# Nanobody design against a GYF domain-containing protein

The target was a GYF domain-containing protein from unclassified Caudoviricetes.

Target sequence: MKIALDYDGTYTQDPEIWDLFLYNFWQRGHDVRVVTHRHAELDKIEDLPLGTQIIYTDGVAKKWYCEHREPFWVPDIWIDDKPKGILENGPLDMETIQKWRDNGYK

Starting nanobody, numbered sequentially along the chain: QVQLVESGGGLVQAGASLRLSCAASGSLVNDRSSIFGWYRQAPGKQRELVAAIFIRSGSTNYADSVKGRFTISRDRAKNMVYLQMNSLKPEDTAVYYCNFLLPMPGNPLDSWGQGTQVTVSS

Folding the sequences together gives this model.
Amino acid sequence: MKIALDYDGTYTQDPEIWDLFLYNFWQRGHDVRVVTHRHAELDKIEDLPLGTQIIYTDGVAKKWYCEHREPFWVPDIWIDDKPKGILENGPLDMETIQKWRDNGYK
Amino acid sequence: QVQLVESGGGLVQAGASLRLSCAASGSLVNDRSSIFGWYRQAPGKQRELVAAIFIRSGSTNYADSVKGRFTISRDRAKNMVYLQMNSLKPEDTAVYYCNFLLPMPGNPLDSWGQGTQVTVSS
Repeated sequence: MKIALDYDGTYTQDPEIWDLFLYNFWQRGHDVRVVTHRHAELDKIEDLPLGTQIIYTDGVAKKWYCEHREPFWVPDIWIDDKPKGILENGPLDMETIQKWRDNGYK
Repeated sequence: QVQLVESGGGLVQAGASLRLSCAASGSLVNDRSSIFGWYRQAPGKQRELVAAIFIRSGSTNYADSVKGRFTISRDRAKNMVYLQMNSLKPEDTAVYYCNFLLPMPGNPLDSWGQGTQVTVSS
């Protein structure tokens, strides 16, 4: 199976249980990747198991991004605490905007 | 490429204490997603989890049968994992195994030591 795991509000709620989830699914040959609305250069994920593949959509709806952008990896299953972000662009909040401004996002 | 060597087993009387040690070696033993465990297997029984420690937070989990008597701990500087076993009972008699788990895409690690015998006489 190809499984898209959300990071913020999903993995971050209990990294230890998700690490066990990742172990078991990878042990059985499933392709589990993190798919996030974060920006790769301004809001990099630092806290995941070694070698975890991450798809950064930069606030773009996750399904559309996965279908139309490299690596064109389309999951069978979505695990996400805010499932609207799969079909809709993610919200921009002032903390995220300030982080991008502080890091020179253009 | 993770190697685990257990020590500290032996024959003791009920009510005694033992401390098991697990020496871990390899380049990945300090990865934050690493999980160390102690398992035990009595004759004719399936191997069961006794205690686990998550490297990420240092949080620990215990089997109900050992809670309050056993303590798992880690010395990061020495790459050692310990199981302090207090108030030992005859039903704690088993071979004790150190285990290492690392989630990685395509090649997750699940490494075991050779085990150390613990025998508790009444």

All structures and binding changes came from computational predictions, and none was measured.

## The acidic patch and the Tyr23 face

The first mutant was Arg32Glu+Phe54Tyr. In the binder, Arg32 (CDR1) formed a salt bridge with target Asp47, and Phe54 (CDR2) lay against target Glu16 and Leu20. Judged against the template (the best design so far, here the starting one), the predicted effect on binding was a large reduction. No reliable complex emerged. Placing a carboxylate near Asp47 may have caused repulsion, though the tyrosine could also have contributed.

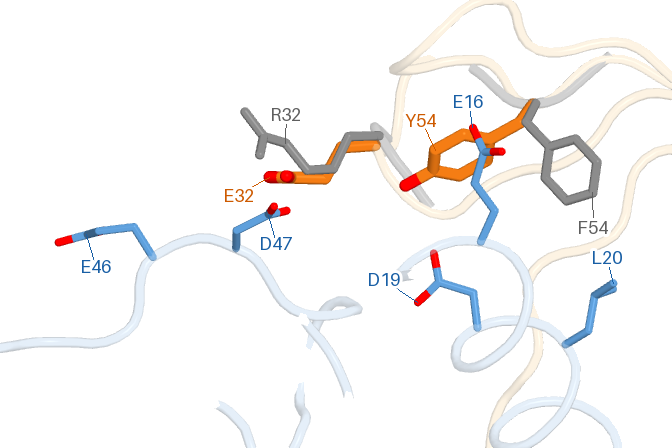
Arg32Glu+Phe54Tyr overlaid on the template's pose near target Glu16, Leu20 and Asp47, with old side chains gray, new ones orange and target residues blue. Here and below, any dashes link polar atoms that lie close in one sampled model; the text counts only contacts that most of the models share.

Ser59Val+Asp110His replaced two hydrogen-bonding residues: Ser59 (CDR2) bonded to target Glu16, and Asp110 (CDR3) to target Tyr23. With this pair, predicted binding got much worse, and the binder could not be placed with confidence. Valine lacks serine's hydroxyl and histidine lacks aspartate's negative charge, so either loss might have mattered.

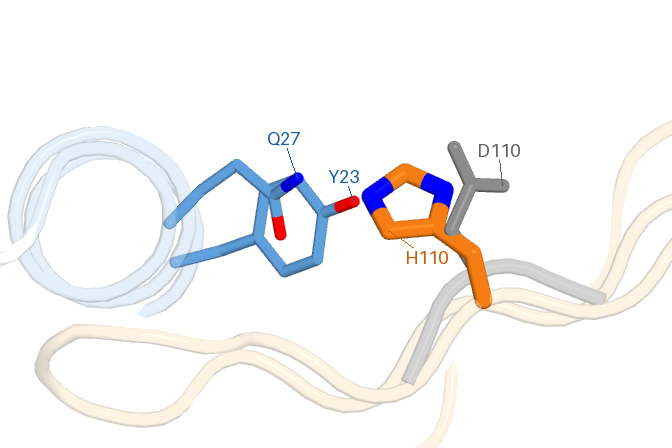
Asp110His overlaid on the template's pose near target Tyr23 and Gln27.

## The flanks at Glu16, Trp26 and Asp47

Ser57Arg+Pro105Arg changed CDR2's Ser57, hydrogen-bonded to target Glu16, and CDR3's Pro105, which rested on target Trp26 and Gly51. This mutant's modelled engagement with the target intensified, and it became the template. Arg57 kept a backbone bond to Glu16, lay along target Pro15 and Glu16, and bonded to the backbone of target Thr12. Arg105 additionally reached target Gln53 and formed a backbone-to-backbone hydrogen bond with target Leu50, which neighboring binder Met104 now touched. Positive charge near Glu16 and a backbone NH, which proline lacks, may both have helped.

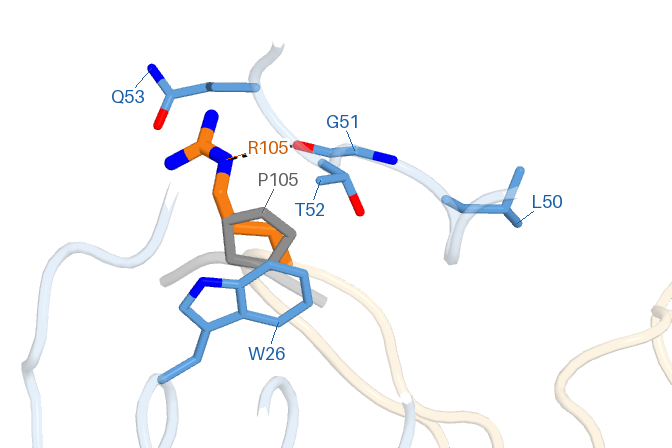
Pro105Arg beside target Trp26, Leu50, Gly51 and Gln53.

Arg105Ile altered the new arginine lying across target Trp26, Gly51 and Gln53. The predicted interface was far less stable, with no dependable binding geometry. Isoleucine branches next to the backbone and has no polar tip, and either feature might suit this site poorly.

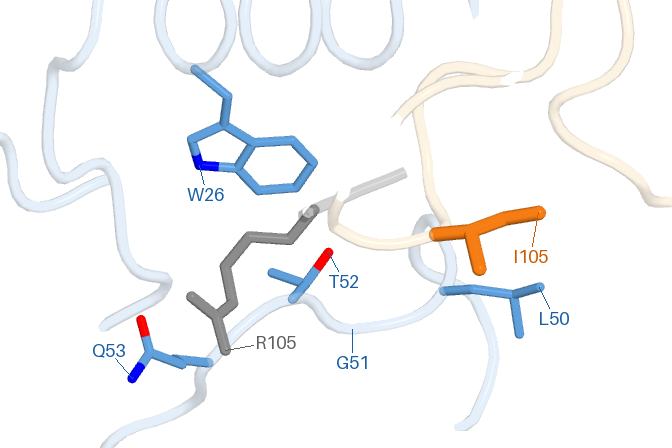
Arg105Ile overlaid on the template's pose near target Trp26, Leu50 and Gln53.

Arg32Trp put an aromatic ring in place of the binder's salt bridge partner for target Asp47. Carrying it, the binder formed a weaker predicted interaction than the template did. Tryptophan still touched Asp47, but the salt bridge disappeared, as did binder Pro103's contact with target Asp19. Bulk apparently could not replace charge.

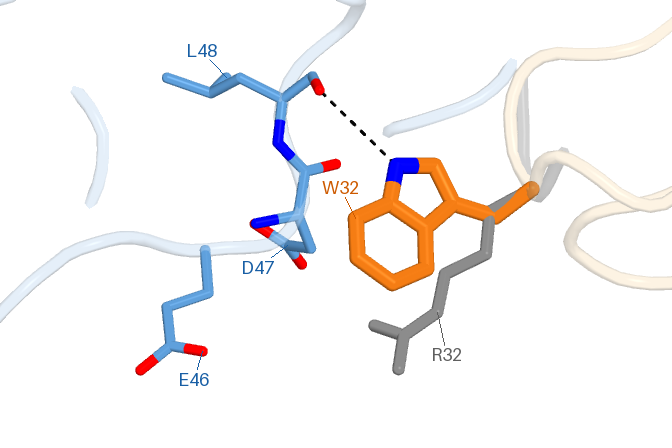
Arg32Trp beside target Glu46, Asp47 and Leu48.

Arg57Asn+Met104Gln changed the arginine contacting target Thr12, Pro15 and Glu16, and the methionine against target Leu50. The pair strongly disfavored predicted binding and left the binder's position uncertain. Losing a positive charge, making a hydrophobic residue polar, or both could have been responsible.

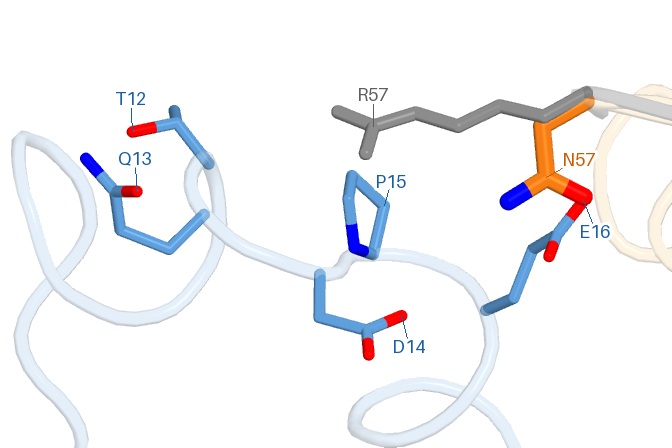
Arg57Asn overlaid on the template's pose near target Thr12, Pro15 and Glu16.

Arg105Gln returned to the binder residue spanning target Trp26, Gly51 and Gln53. Its computed effect on binding was about neutral, and the template kept arginine. Glutamine lost the Gln53 contact but preserved the other packing and the Leu50 backbone bond, and added a hydrogen bond to Trp26. A long polar side chain seemed sufficient here, even without charge.

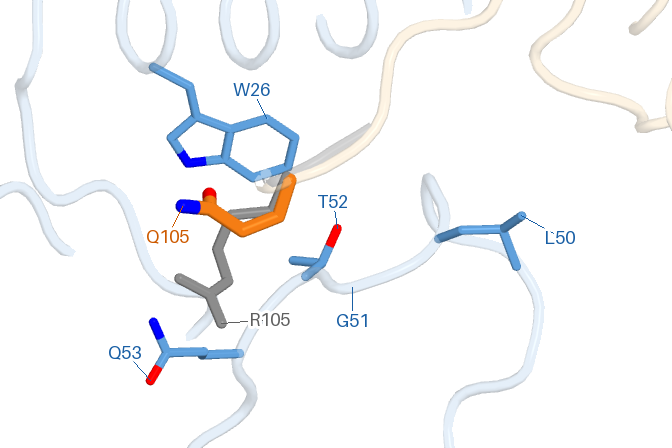
Arg105Gln beside target Trp26, Leu50, Gly51 and Gln53.

## The central helix and surrounding loops

Pro103Leu replaced a CDR3 proline that sat against target Asp19 and Tyr23. With leucine, predicted binding got better, and the substitution joined the template. Leu103 kept both contacts and also reached target Leu20, probably covering the helix's hydrophobic face more fully. Binder Gly106 gained a backbone hydrogen bond to target Gln27, while binder Pro108 and Ser33 settled against target Gln27 and Pro49, respectively. Binder Arg32, Ile35 and Arg57 each lost some packing.

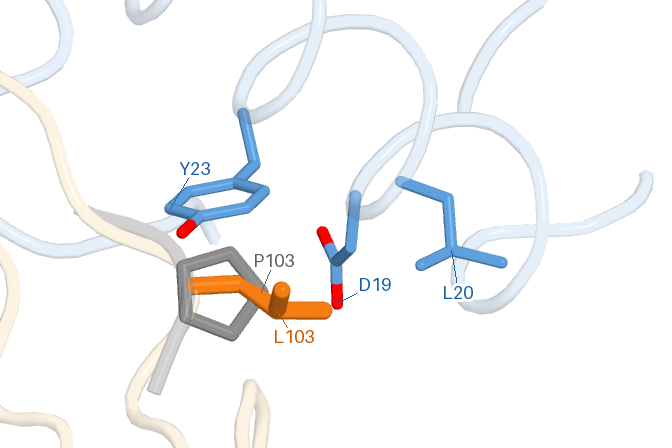
Pro103Leu beside target Asp19, Leu20 and Tyr23.

Ile55Val shortened a CDR2 residue that had no persistent contact with the target. Modelled engagement intensified, and valine was carried forward. It made no lasting contact either, so the contacts did not explain the gain.

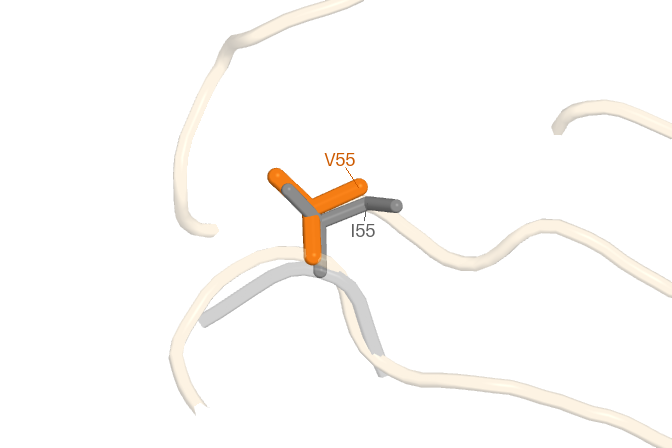
Ile55Val, with no target residue close enough to be drawn.

Ser33Asn+Arg105Gly changed CDR1's Ser33, which hydrogen-bonded to target Asp19 and touched Pro49, and Arg105, which by now also hydrogen-bonded to target Gln53. The computed interface was much less stable, and no trustworthy arrangement was found. Glycine removed the side chain that covered target Trp26, while asparagine may have fitted the serine's site poorly.

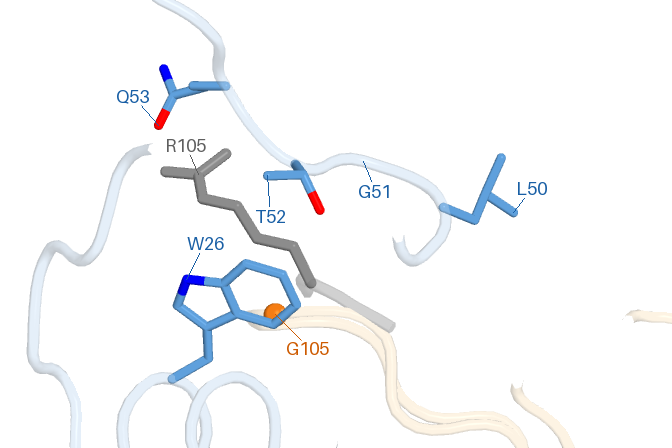
Arg105Gly overlaid on the template's pose near target Trp26, Leu50 and Gln53.

Leu101Ile moved the branch point of a CDR3 side chain resting on target Tyr23. This binder's predicted interaction was weaker than the template's. Isoleucine still met Tyr23, but binder Gly106 and Pro108 both lost hold of target Gln27. Branching nearer the backbone may have shifted the loop.

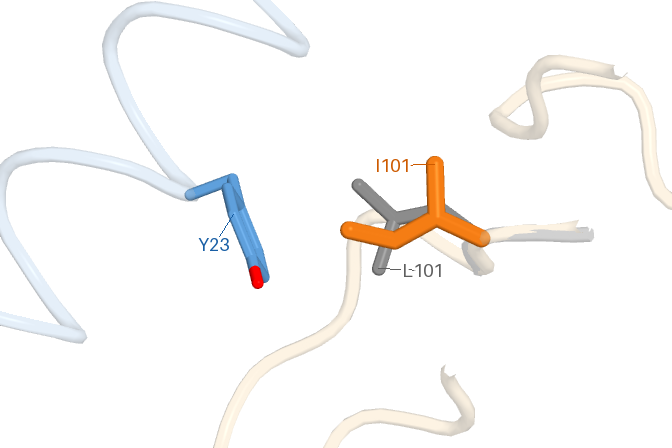
Leu101Ile beside target Tyr23.

Ser33Gly removed the binder side chain at target Asp19 and Pro49. It heavily disfavored binding in the prediction. Glycine only grazed Asp19, with neither the hydrogen bond nor the Pro49 contact, suggesting that the small hydroxyl was an important anchor.

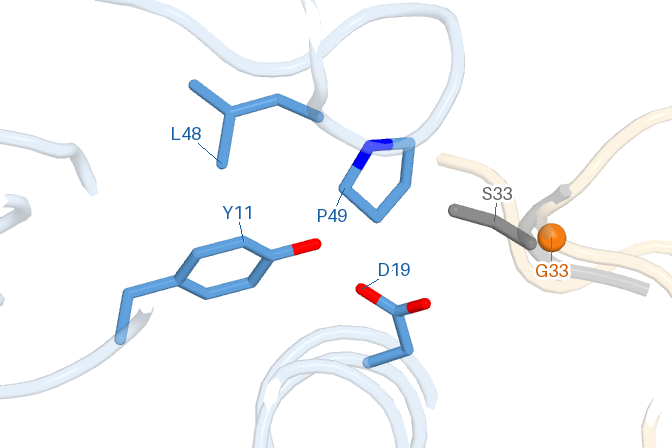
Ser33Gly beside target Tyr11, Asp19 and Pro49.

Leu103Glu+Arg105Ser replaced the leucine on target Asp19, Leu20 and Tyr23, along with the arginine reaching from target Trp26 to Gln53. The expected effect on binding was a large reduction, and no convincing complex formed in the model. Glutamate would bring negative charge to a largely hydrophobic spot beside Asp19, and serine would cover little of Trp26. Either might account for the result.

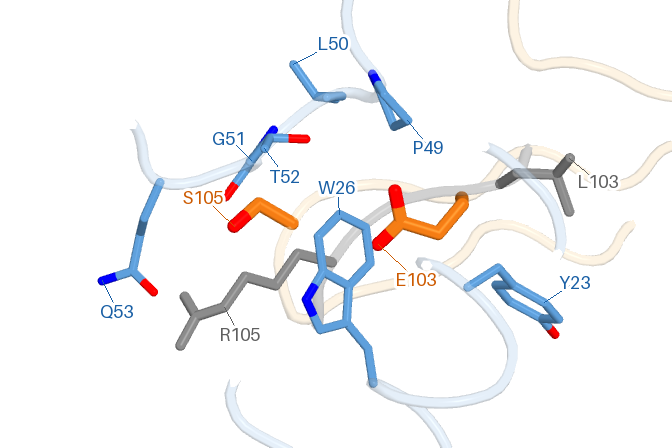
Leu103Glu+Arg105Ser overlaid on the template's pose near target Tyr23, Trp26 and Gln53.

Ser33Tyr+Pro108Asn changed the serine bonded to target Asp19 and the CDR3 proline lying on target Tyr23 and Gln27. Predicted binding got far worse. Tyr33 lost the Asp19 bond, instead bonding to target Asp47 and the Leu48 backbone and lying against Leu48 and Pro49. Asn108 only brushed Tyr23 and Gln27, and binder Gly106 lost its Gln27 bond. The new contacts apparently did not compensate for these losses.

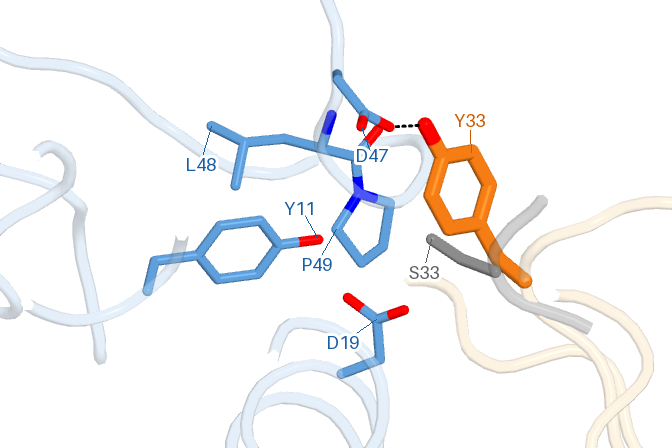
Ser33Tyr beside target Asp19, Asp47, Leu48 and Pro49.

## Target Leu50 to Gln53 and the acidic patch

Arg105Thr shortened the binder side chain that covered target Trp26 and Gly51 and bonded to Gln53. Modelled engagement faded sharply. Threonine kept the Trp26 and Gly51 contacts and the Leu50 backbone bond, but did not reach Gln53. Since glutamine had given up Gln53 harmlessly in an earlier template, short reach or branching near the backbone, a feature shared with isoleucine, was the likelier cause.

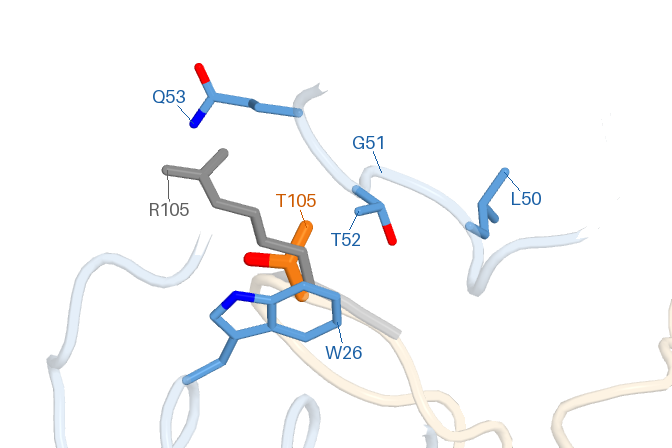
Arg105Thr beside target Trp26, Leu50, Gly51 and Gln53.

Arg57Glu reversed the charge of a binder residue that lay against target Glu16 and bonded to it through the backbone. The predicted interface was far less stable, and the binder found no well-defined position. Repulsion from Glu16 and nearby target Asp14 was a plausible reason.

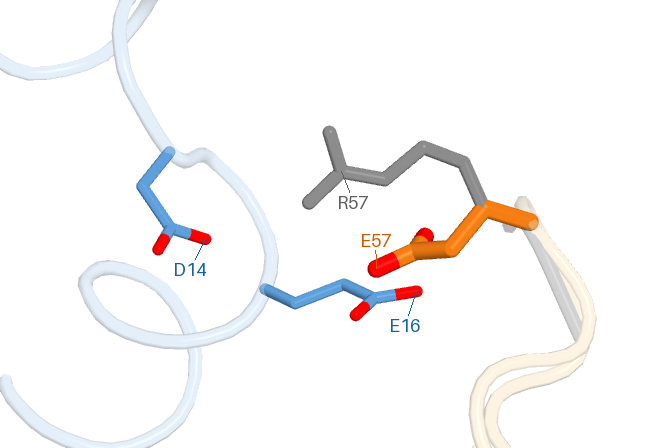
Arg57Glu overlaid on the template's pose near target Asp14 and Glu16.

Met104Gln+Arg105Pro changed two binder residues that held target Leu50, one by packing and one by a backbone bond. This mutant's computed interaction was much weaker than the template's. Gln104 made only glancing contacts. Pro105 still touched target Trp26 and Gly51 but lost Gln53 and, lacking an NH, the Leu50 bond. Binder Pro108 also left target Gln27. Both substitutions may have loosened CDR3.

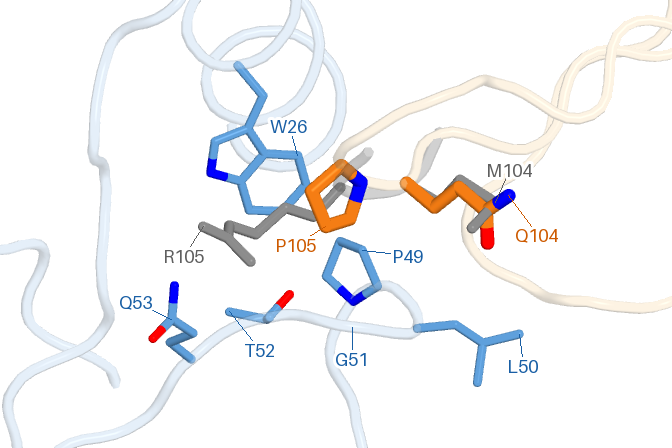
Met104Gln+Arg105Pro beside target Trp26, Leu50, Gly51 and Gln53.

Ser33Leu+Arg57Asn replaced the binder residues bonded to target Asp19 and Glu16, respectively. Together they strongly disfavored predicted binding, yielding no credible placement. Leucine cannot supply serine's side-chain hydrogen bond, and asparagine offers no positive charge to Glu16, but their effects were not separated.

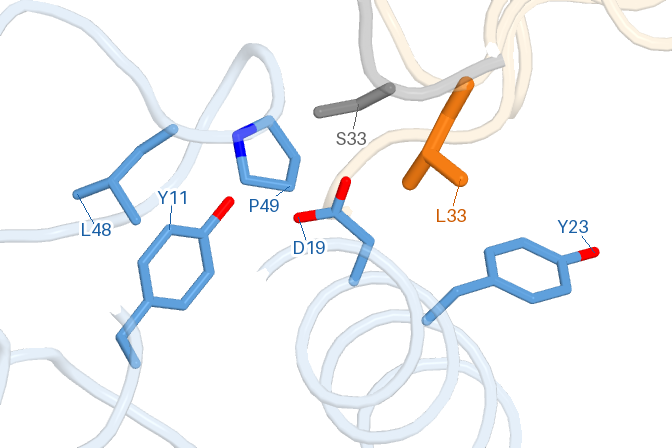
Ser33Leu overlaid on the template's pose near target Asp19, Tyr23 and Pro49.

## The resulting interface

The best design was Ile55Val+Ser57Arg+Pro103Leu+Pro105Arg. It had a confidently modelled interface and was predicted to bind far better than the starting nanobody.

Final sequence: QVQLVESGGGLVQAGASLRLSCAASGSLVNDRSSIFGWYRQAPGKQRELVAAIFVRRGSTNYADSVKGRFTISRDRAKNMVYLQMNSLKPEDTAVYYCNFLLLMRGNPLDSWGQGTQVTVSS

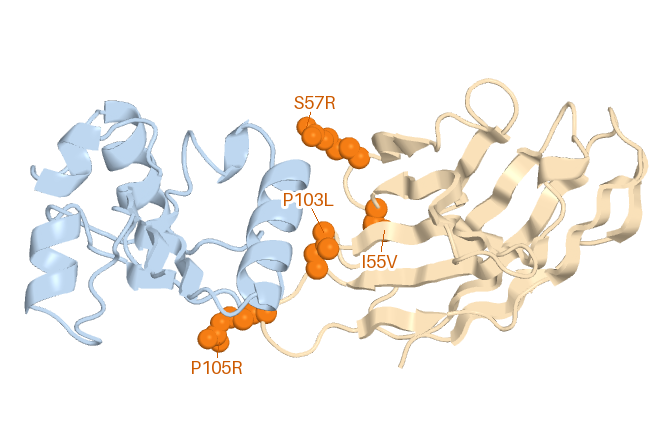
The final complex, with the target pale blue, the binder pale orange and side chains that differ from the start as orange spheres.

At the target's acidic patch, the predictions favored positive charge and small hydroxyl groups. Binder Ser33 bonded to Asp19, Ser59 bonded to Glu16, and Arg57 lay beside Glu16. Binder Arg56, never varied, formed salt bridges with Asp19 and Asp47. Arginine was also preferred to tryptophan at binder position 32, although it was not among the final contacts.

Over target Leu20 and Tyr23, the predictions favored hydrophobic cover from binder Phe54, Leu101, Leu103 and Pro108, with the clearest evidence for the two leucines. Binder Gly106 and Pro108 held target Gln27, and Met104 touched target Leu50. Position 105 suited a long, unbranched polar side chain, arginine or glutamine, lying on target Trp26 with its backbone free to bond to Leu50. Valine was favored at 55 for reasons that remained unclear.

The predictions argued against acidic residues facing the acidic patch, branching next to the backbone at 101 or 105, and removing the side chain at 33. Larger residues at 33 also fared badly, though they were tried only alongside other substitutions.